# Editing a nanobody against an acyl carrier protein

The starting design is a 123-residue nanobody modelled against an acyl carrier protein from Xanthocytophaga. All structures and binding changes here come from computer prediction, not lab measurement.

Target: MSQILQQLREILKEHFLIQSSVVQPSKTFESDLGMSSLEFTELVVYLEDTYNIQLSDMDLSRVRNVRDLIWCVEQTVK

Starting nanobody: QVQLVETGGGLVQAGGSLRLSCAASGSNASTYDMGWFRQAPGKEREFVATIFNDNGNTYYADSVKGRFTISRDNGKNMVYLQMHSLKPEDTAIYYCAAVEFQTTGDPDDFDYWGQGTQVTVSS

Predicted starting complex, target first:
């Protein structure tokens, strides 16, 4: 958890101006963090580049909250 | 406190099917994320499947995708693992596990465990 969450918080703070303290595993990207679908797509690109991975459209369609995205990244990186 | 009891293990031929059940009891048991782990002889306990309480999302280890299905009966605090196309490599003790909010598939992050049920797949 901690490594990917820390990286996610850094990306959200630096590129989306979302403070790390509000980025918690249970928070949704749309309703809680106020991210548009375009912003979410950009976030995914940052994560894919950071970890040198490709996240499938199928997995991404199921992502609602921060925990969902961390899970997808962890499973793909292993 | 949450108590977990697994049932449904047994001996089955390769290619066969088996359904494991996990009964959860205790205060707030219905609010926990739940999953299945397994441990084969001489190996570390490994993640099999999970179902998230808040949104119902399910996730599977690559080795079981397409063959195993996790499901939950909210009315009875029951979690099931339906296993199909079983292979000798699936032979293990299967454990039900629970945590208030699951963020990883790491067994060390789970607070409550059942005693396990043996699944043996013969060739």
């Amino acid at each position: 958890m901690s490594q990917i969450l820390q990286q996610l918080r850094e990306i959200l703070k630096e590129h989306f101006l979302i403070q790390s303290s509000v980025v918690q595993p249970s928070k949704t990207f749309e309703s809680d963090l106020g991210m548009s679908s375009l912003e979410f797509t950009e976030l995914v690109v940052y994560l894919e580049d950071t970890y040198n991975i490709q996240l499938s459209d199928m997995d991404l369609s199921r992502v609602r909250n921060v925990r969902d995205l961390i899970w997808c990244v962890e499973q793909t990186v292993k | 406190q949450v108590q977990l009891v697994e049932t449904g293990g047994g001996l089955v031929q390769a290619g066969g099917s088996l359904r494991l059940s996990c009964a959860a009891s205790g205060s707030n048991a219905s609010t926990y994320d739940m999953g299945w782990f397994r441990q084969a002889p001489g190996k570390e306990r490994e993640f099999v499947a999970t179902i998230f309480n808040d949104n119902g999302n399910t996730y599977y280890a690559d080795s079981v995708k397409g063959r195993f299905t996790i499901s939950r009966d909210n009315g009875k605090n029951m979690v099931y693992l339906q296993m199909h196309s079983l292979k000798p490599e699936d032979t293990a003790i299967y454990y039900c596990a629970a945590v208030e909010f699951q963020t990883t598939g790491d067994p060390d992050d789970f607070d409550y465990w059942g005693q396990g049920t043996q699944v043996t797949v013969s060739s």

Numbering runs sequentially along each chain, without an antibody scheme. The nanobody sits on the target helix bearing R67, D68 and W71. Its CDR2 loop supplies hydrogen bonds and aromatic packing, framework residue F47 rests on W71, and CDR1's D33 pairs with R67. CDR3 reaches the target's loop residues M1, P25 and S26.

Each design is compared with the parent sequence, the best so far. Edits are always to the nanobody.

## D54T

D54, in CDR2, hydrogen-bonds to target N65 and forms a salt bridge with R67. Threonine here is predicted to be damaging. No reliable pose emerges, perhaps because a neutral side chain cannot replace the charge pairing.

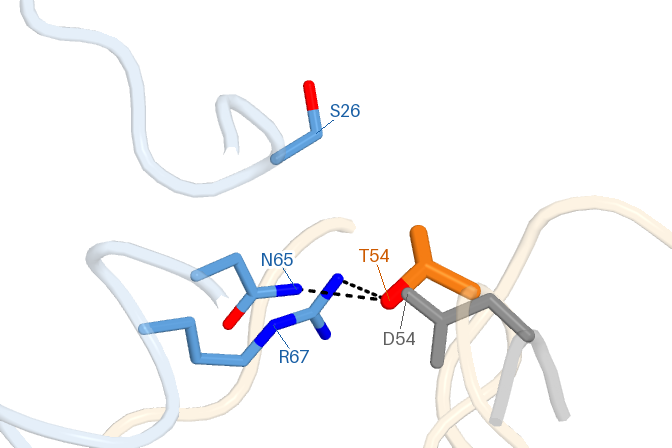
D54T near target S26, N65 and R67, with the old side chain gray, the new one orange and target residues blue. Here and below, any dashes link polar atoms that lie close in one sampled model; some don't hold up in repeat predictions, and the text doesn't count them.

## Y59R

CDR2's Y59 lies against target W71. The arginine design is expected to be a weaker binder and has no dependable pose. It may suffer from losing a ring and adding positive charge near target R67.

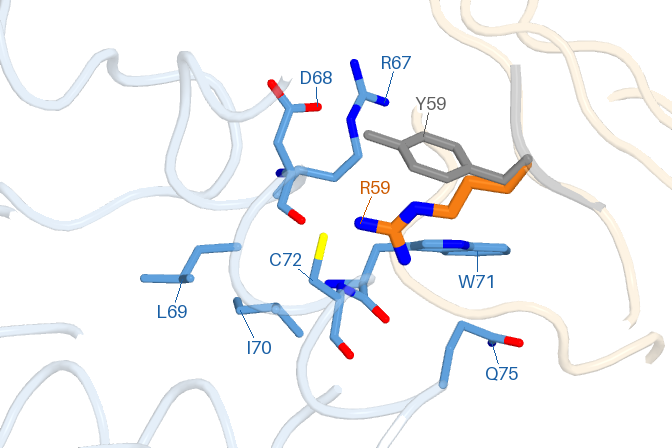
Y59R overlaid on the parent's pose, with target R67, D68 and W71.

## F52Q, Q102L and T104S

CDR2's F52 packs against target R67 and W71. In CDR3, Q102 touches W71 and makes a backbone hydrogen bond to R67, while T104 grazes M1, W71 and E74. The calculation disfavors this combination. Its placement is uncertain, and no single edit can be blamed.

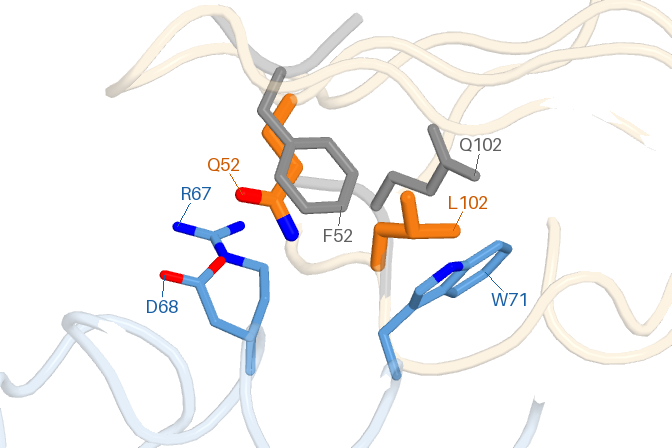
F52Q and Q102L beside target R67, D68 and W71.

## F52Y, Q102F and T103N

F52 and Q102 both contact target R67 and W71, and CDR3's T103 rests on M1 and P25. This design is predicted to bind more weakly. With no trustworthy pose, contacts cannot explain why.

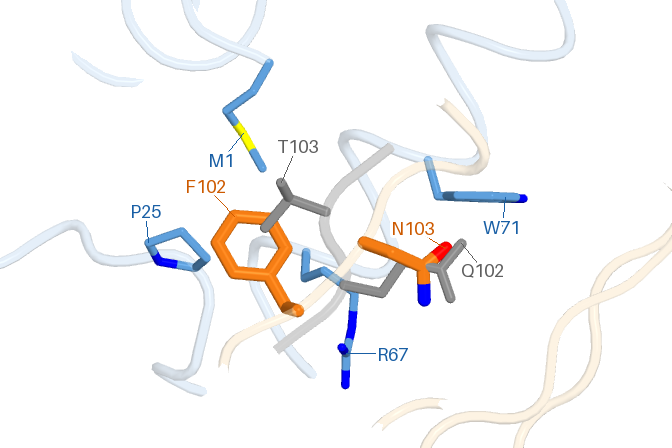
Q102F and T103N overlaid on the parent's pose, with target M1, P25, R67 and W71.

## N57Q, F101M and T103V

CDR2's N57 hydrogen-bonds to the backbone of target R62. In CDR3, F101 covers P25, S26 and R67, and T103 touches M1 and P25. Together these edits are predicted to be advantageous, and the design becomes the parent sequence.

The pose shifts. Q57 hydrogen-bonds to target N65, R67 and D68, M101 meets M1, and V103 meets S2 and I70. The nanobody's Y59 gains packing on R67 and a bond to D68's backbone, while N55 switches from D68 to R67. D33 loses its salt bridge, and F52 leaves W71. Glutamine's longer reach may help, but the edits share the credit.

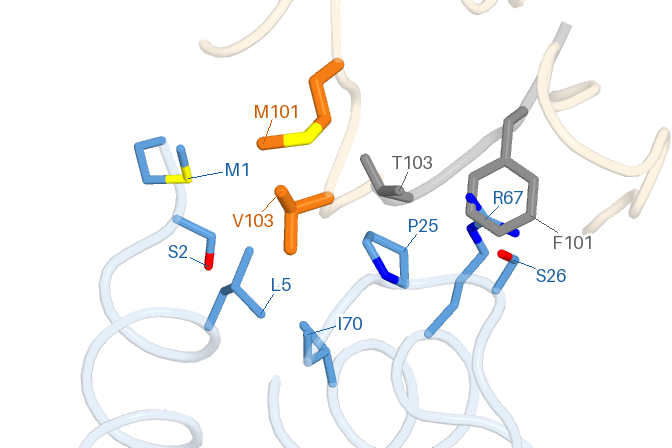
T103V and F101M near target M1, S2, P25, R67 and I70.

## Y59T

Y59 now packs against target R67 and W71 and hydrogen-bonds to D68's side chain and backbone. Threonine is predicted to be very damaging. No convincing pose remains, probably because threonine is too short to span these partners.

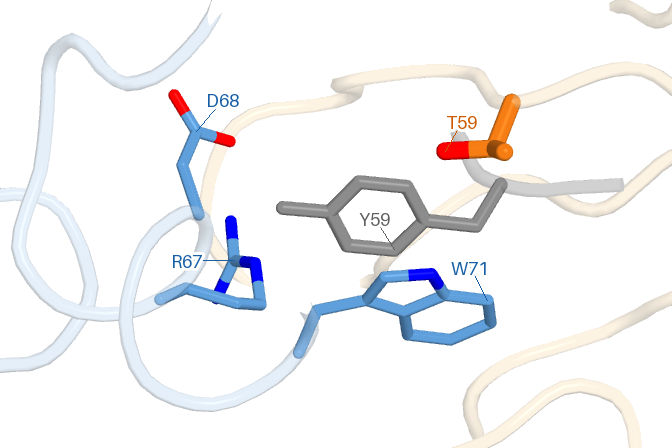
Y59T beside target R67, D68 and W71.

## F52I, M101V and V103T

F52 rests on target R67, M101 on M1, and V103 on S2 and I70. This design is expected to be a much weaker binder. Lost nonpolar packing could be responsible, though the model gives no reliable pose to check.

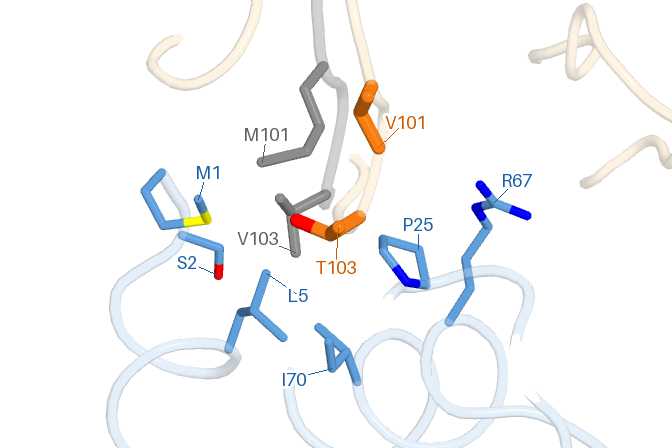
V103T and M101V near target M1, S2, P25 and I70.

## T50S, Y59F and T104Y

CDR2's T50 touches target W71, Y59 bridges R67, D68 and W71, and T104 lies against E74. The calculation strongly disfavors the trio, leaving the pose unresolved. Phenylalanine lacks tyrosine's hydrogen-bonding hydroxyl, but either accompanying edit could also matter.

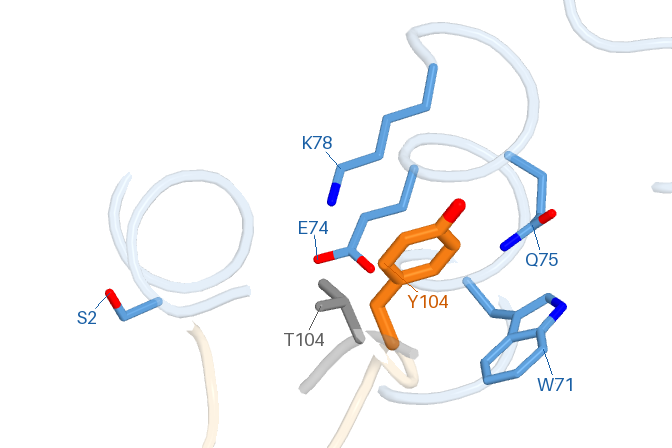
T104Y near target W71, E74, Q75 and K78.

## Q102A

In the parent sequence, Q102 only brushes target W71. Alanine is predicted to be tolerated, with essentially no change, and is not carried forward. A102 makes no lasting contact, and T50 slips off W71. The glutamine side chain apparently contributes little in this pose.

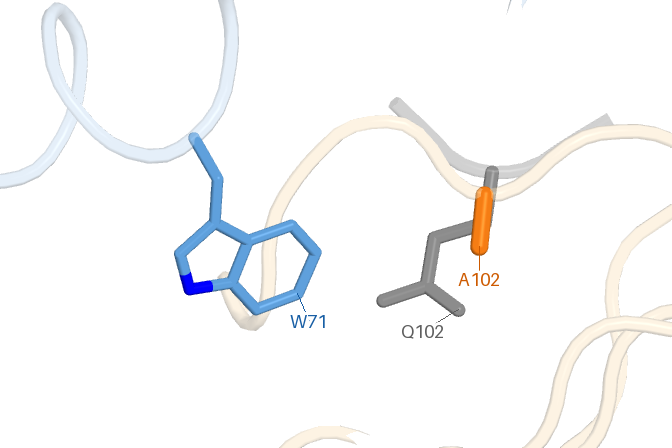
Q102A beside target W71.

## G105S

CDR3's G105 makes only glancing contact with target W71. The serine design is predicted to bind much more tightly and becomes the parent sequence.

S105 packs against W71 and hydrogen-bonds to Q75 and, through its backbone, to E74. Nearby, V103 leaves target S2 and gains R67 and W71. T104 exchanges packing on E74 for a hydrogen bond, and the nanobody's D106 no longer sits close to that like charge. A small polar side chain seems to anchor the loop along the helix.

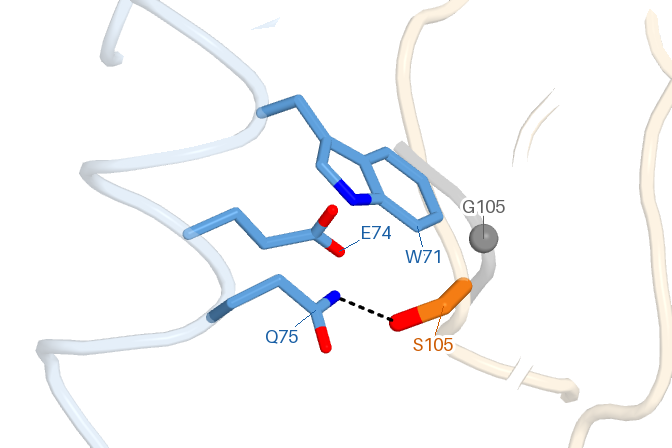
G105S with target W71, E74 and Q75.

## F52L, T104S and S105P

F52 contacts target R67, T104 bonds to E74, and S105 engages W71, E74 and Q75. These edits are predicted to be severely damaging, with no credible pose. Proline lacks both a hydroxyl and a backbone NH, a plausible cause that this combination cannot isolate.

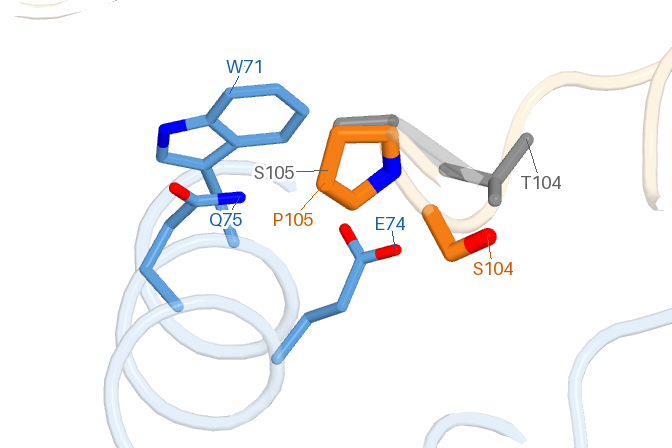
S105P and T104S overlaid on the parent's pose, with target W71, E74 and Q75.

## D54S, Y59L and T104N

D54 pairs with target R67, Y59 contacts R67, D68 and W71, and T104 bonds to E74. The result is expected to be a far weaker binder, and the model cannot place it reliably. Losing both charge and ring fits the earlier single edits at 54 and 59.

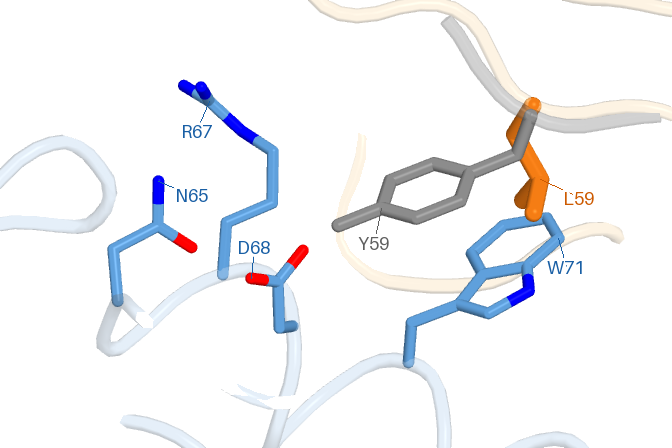
Y59L overlaid on the parent's pose, with target N65, R67, D68 and W71.

## Q57N

Q57 hydrogen-bonds to target N65, R67 and D68 and also lies along R67. Restoring asparagine is strongly disfavored by the calculation, and no firm pose survives. Both residues carry an amide, so glutamine's extra methylene probably supplies the necessary reach.

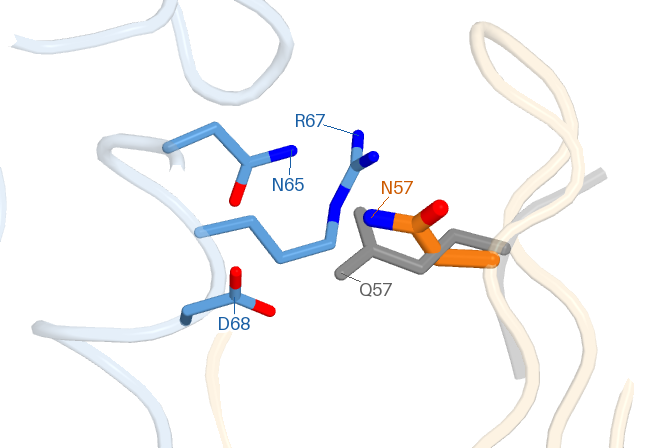
Q57N overlaid on the parent's pose, with target N65, R67 and D68.

## N53S, V103T and T104S

CDR2's N53 has no persistent target contact, V103 packs against target R67, I70 and W71, and T104 bonds to E74. This design is predicted to bind more weakly.

S53 remains uninvolved, T103 packs and hydrogen-bonds with target S2 instead, and S104 only skims E74. T50 loses W71, and Q57 stops packing on R67. The new polar contacts seem a poor trade for the grip on the helix.

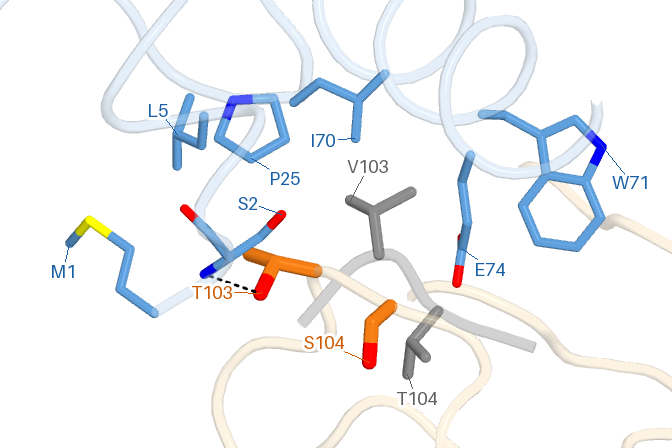
V103T and T104S near target S2, I70, W71 and E74.

## V103I

V103 sits against target R67, I70 and W71. Isoleucine is predicted to be advantageous and joins the parent sequence. It keeps those partners and adds P25, suggesting that one more carbon fills this largely nonpolar patch better.

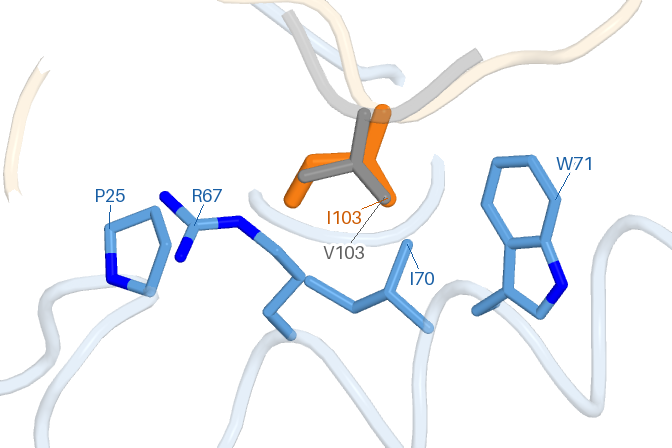
V103I among target P25, R67, I70 and W71.

## Y59W

Y59 combines packing on target R67 and W71 with hydrogen bonds to D68. The tryptophan design is predicted to bind far more weakly. W59 retains the packing but loses the D68 bonds, and T50 comes off W71. An aromatic ring alone appears insufficient.

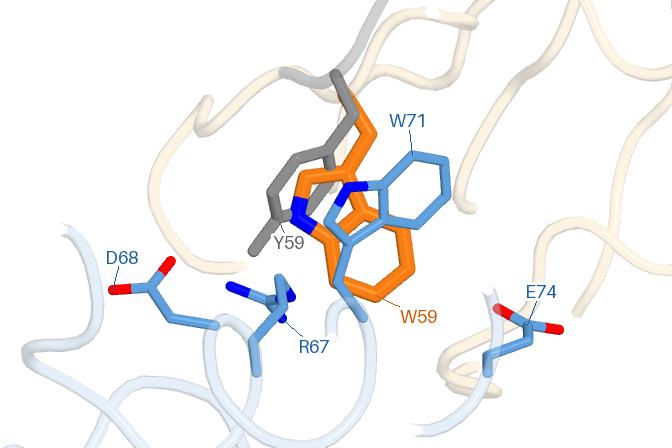
Y59W with target R67, D68, W71 and E74.

## What this target wants

The best design carries N57Q, F101M, T103I and G105S. The calculation favors it greatly over the start, although its modelled interface is only moderately confident.

Final nanobody: QVQLVETGGGLVQAGGSLRLSCAASGSNASTYDMGWFRQAPGKEREFVATIFNDNGQTYYADSVKGRFTISRDNGKNMVYLQMHSLKPEDTAIYYCAAVEMQITSDPDDFDYWGQGTQVTVSS

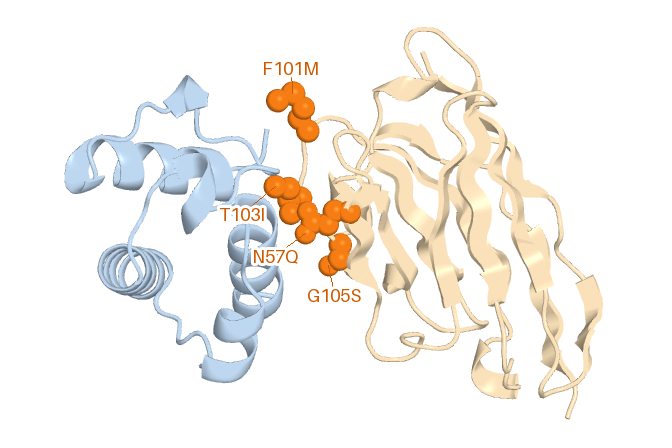
The final complex, with the target pale blue, the nanobody pale orange and side chains changed from the start as orange spheres.

The predictions favor a binder that surrounds target R67 and W71. On the R67 side, they favor acidic D54, long polar Q57, and a tyrosine at 59 that can pack while bonding to target D68. The nanobody's F52 and N55 also contact R67, and F47 and T50 rest on W71, though none was tested alone.

In CDR3, they favor hydrophobic isoleucine at 103, against target P25, R67, I70 and W71. They also favor small polar serine at 105, which in the final model bonds to target E74, Q75 and K78. T104 adds a bond to E74, while the nanobody's D109 remains near that like charge.

The predictions argue against removing the charge at 54, shortening Q57 or replacing Y59. Polar residues at 103, proline at 105 and substitutions at 52 also fare poorly, but those were tried only alongside other edits.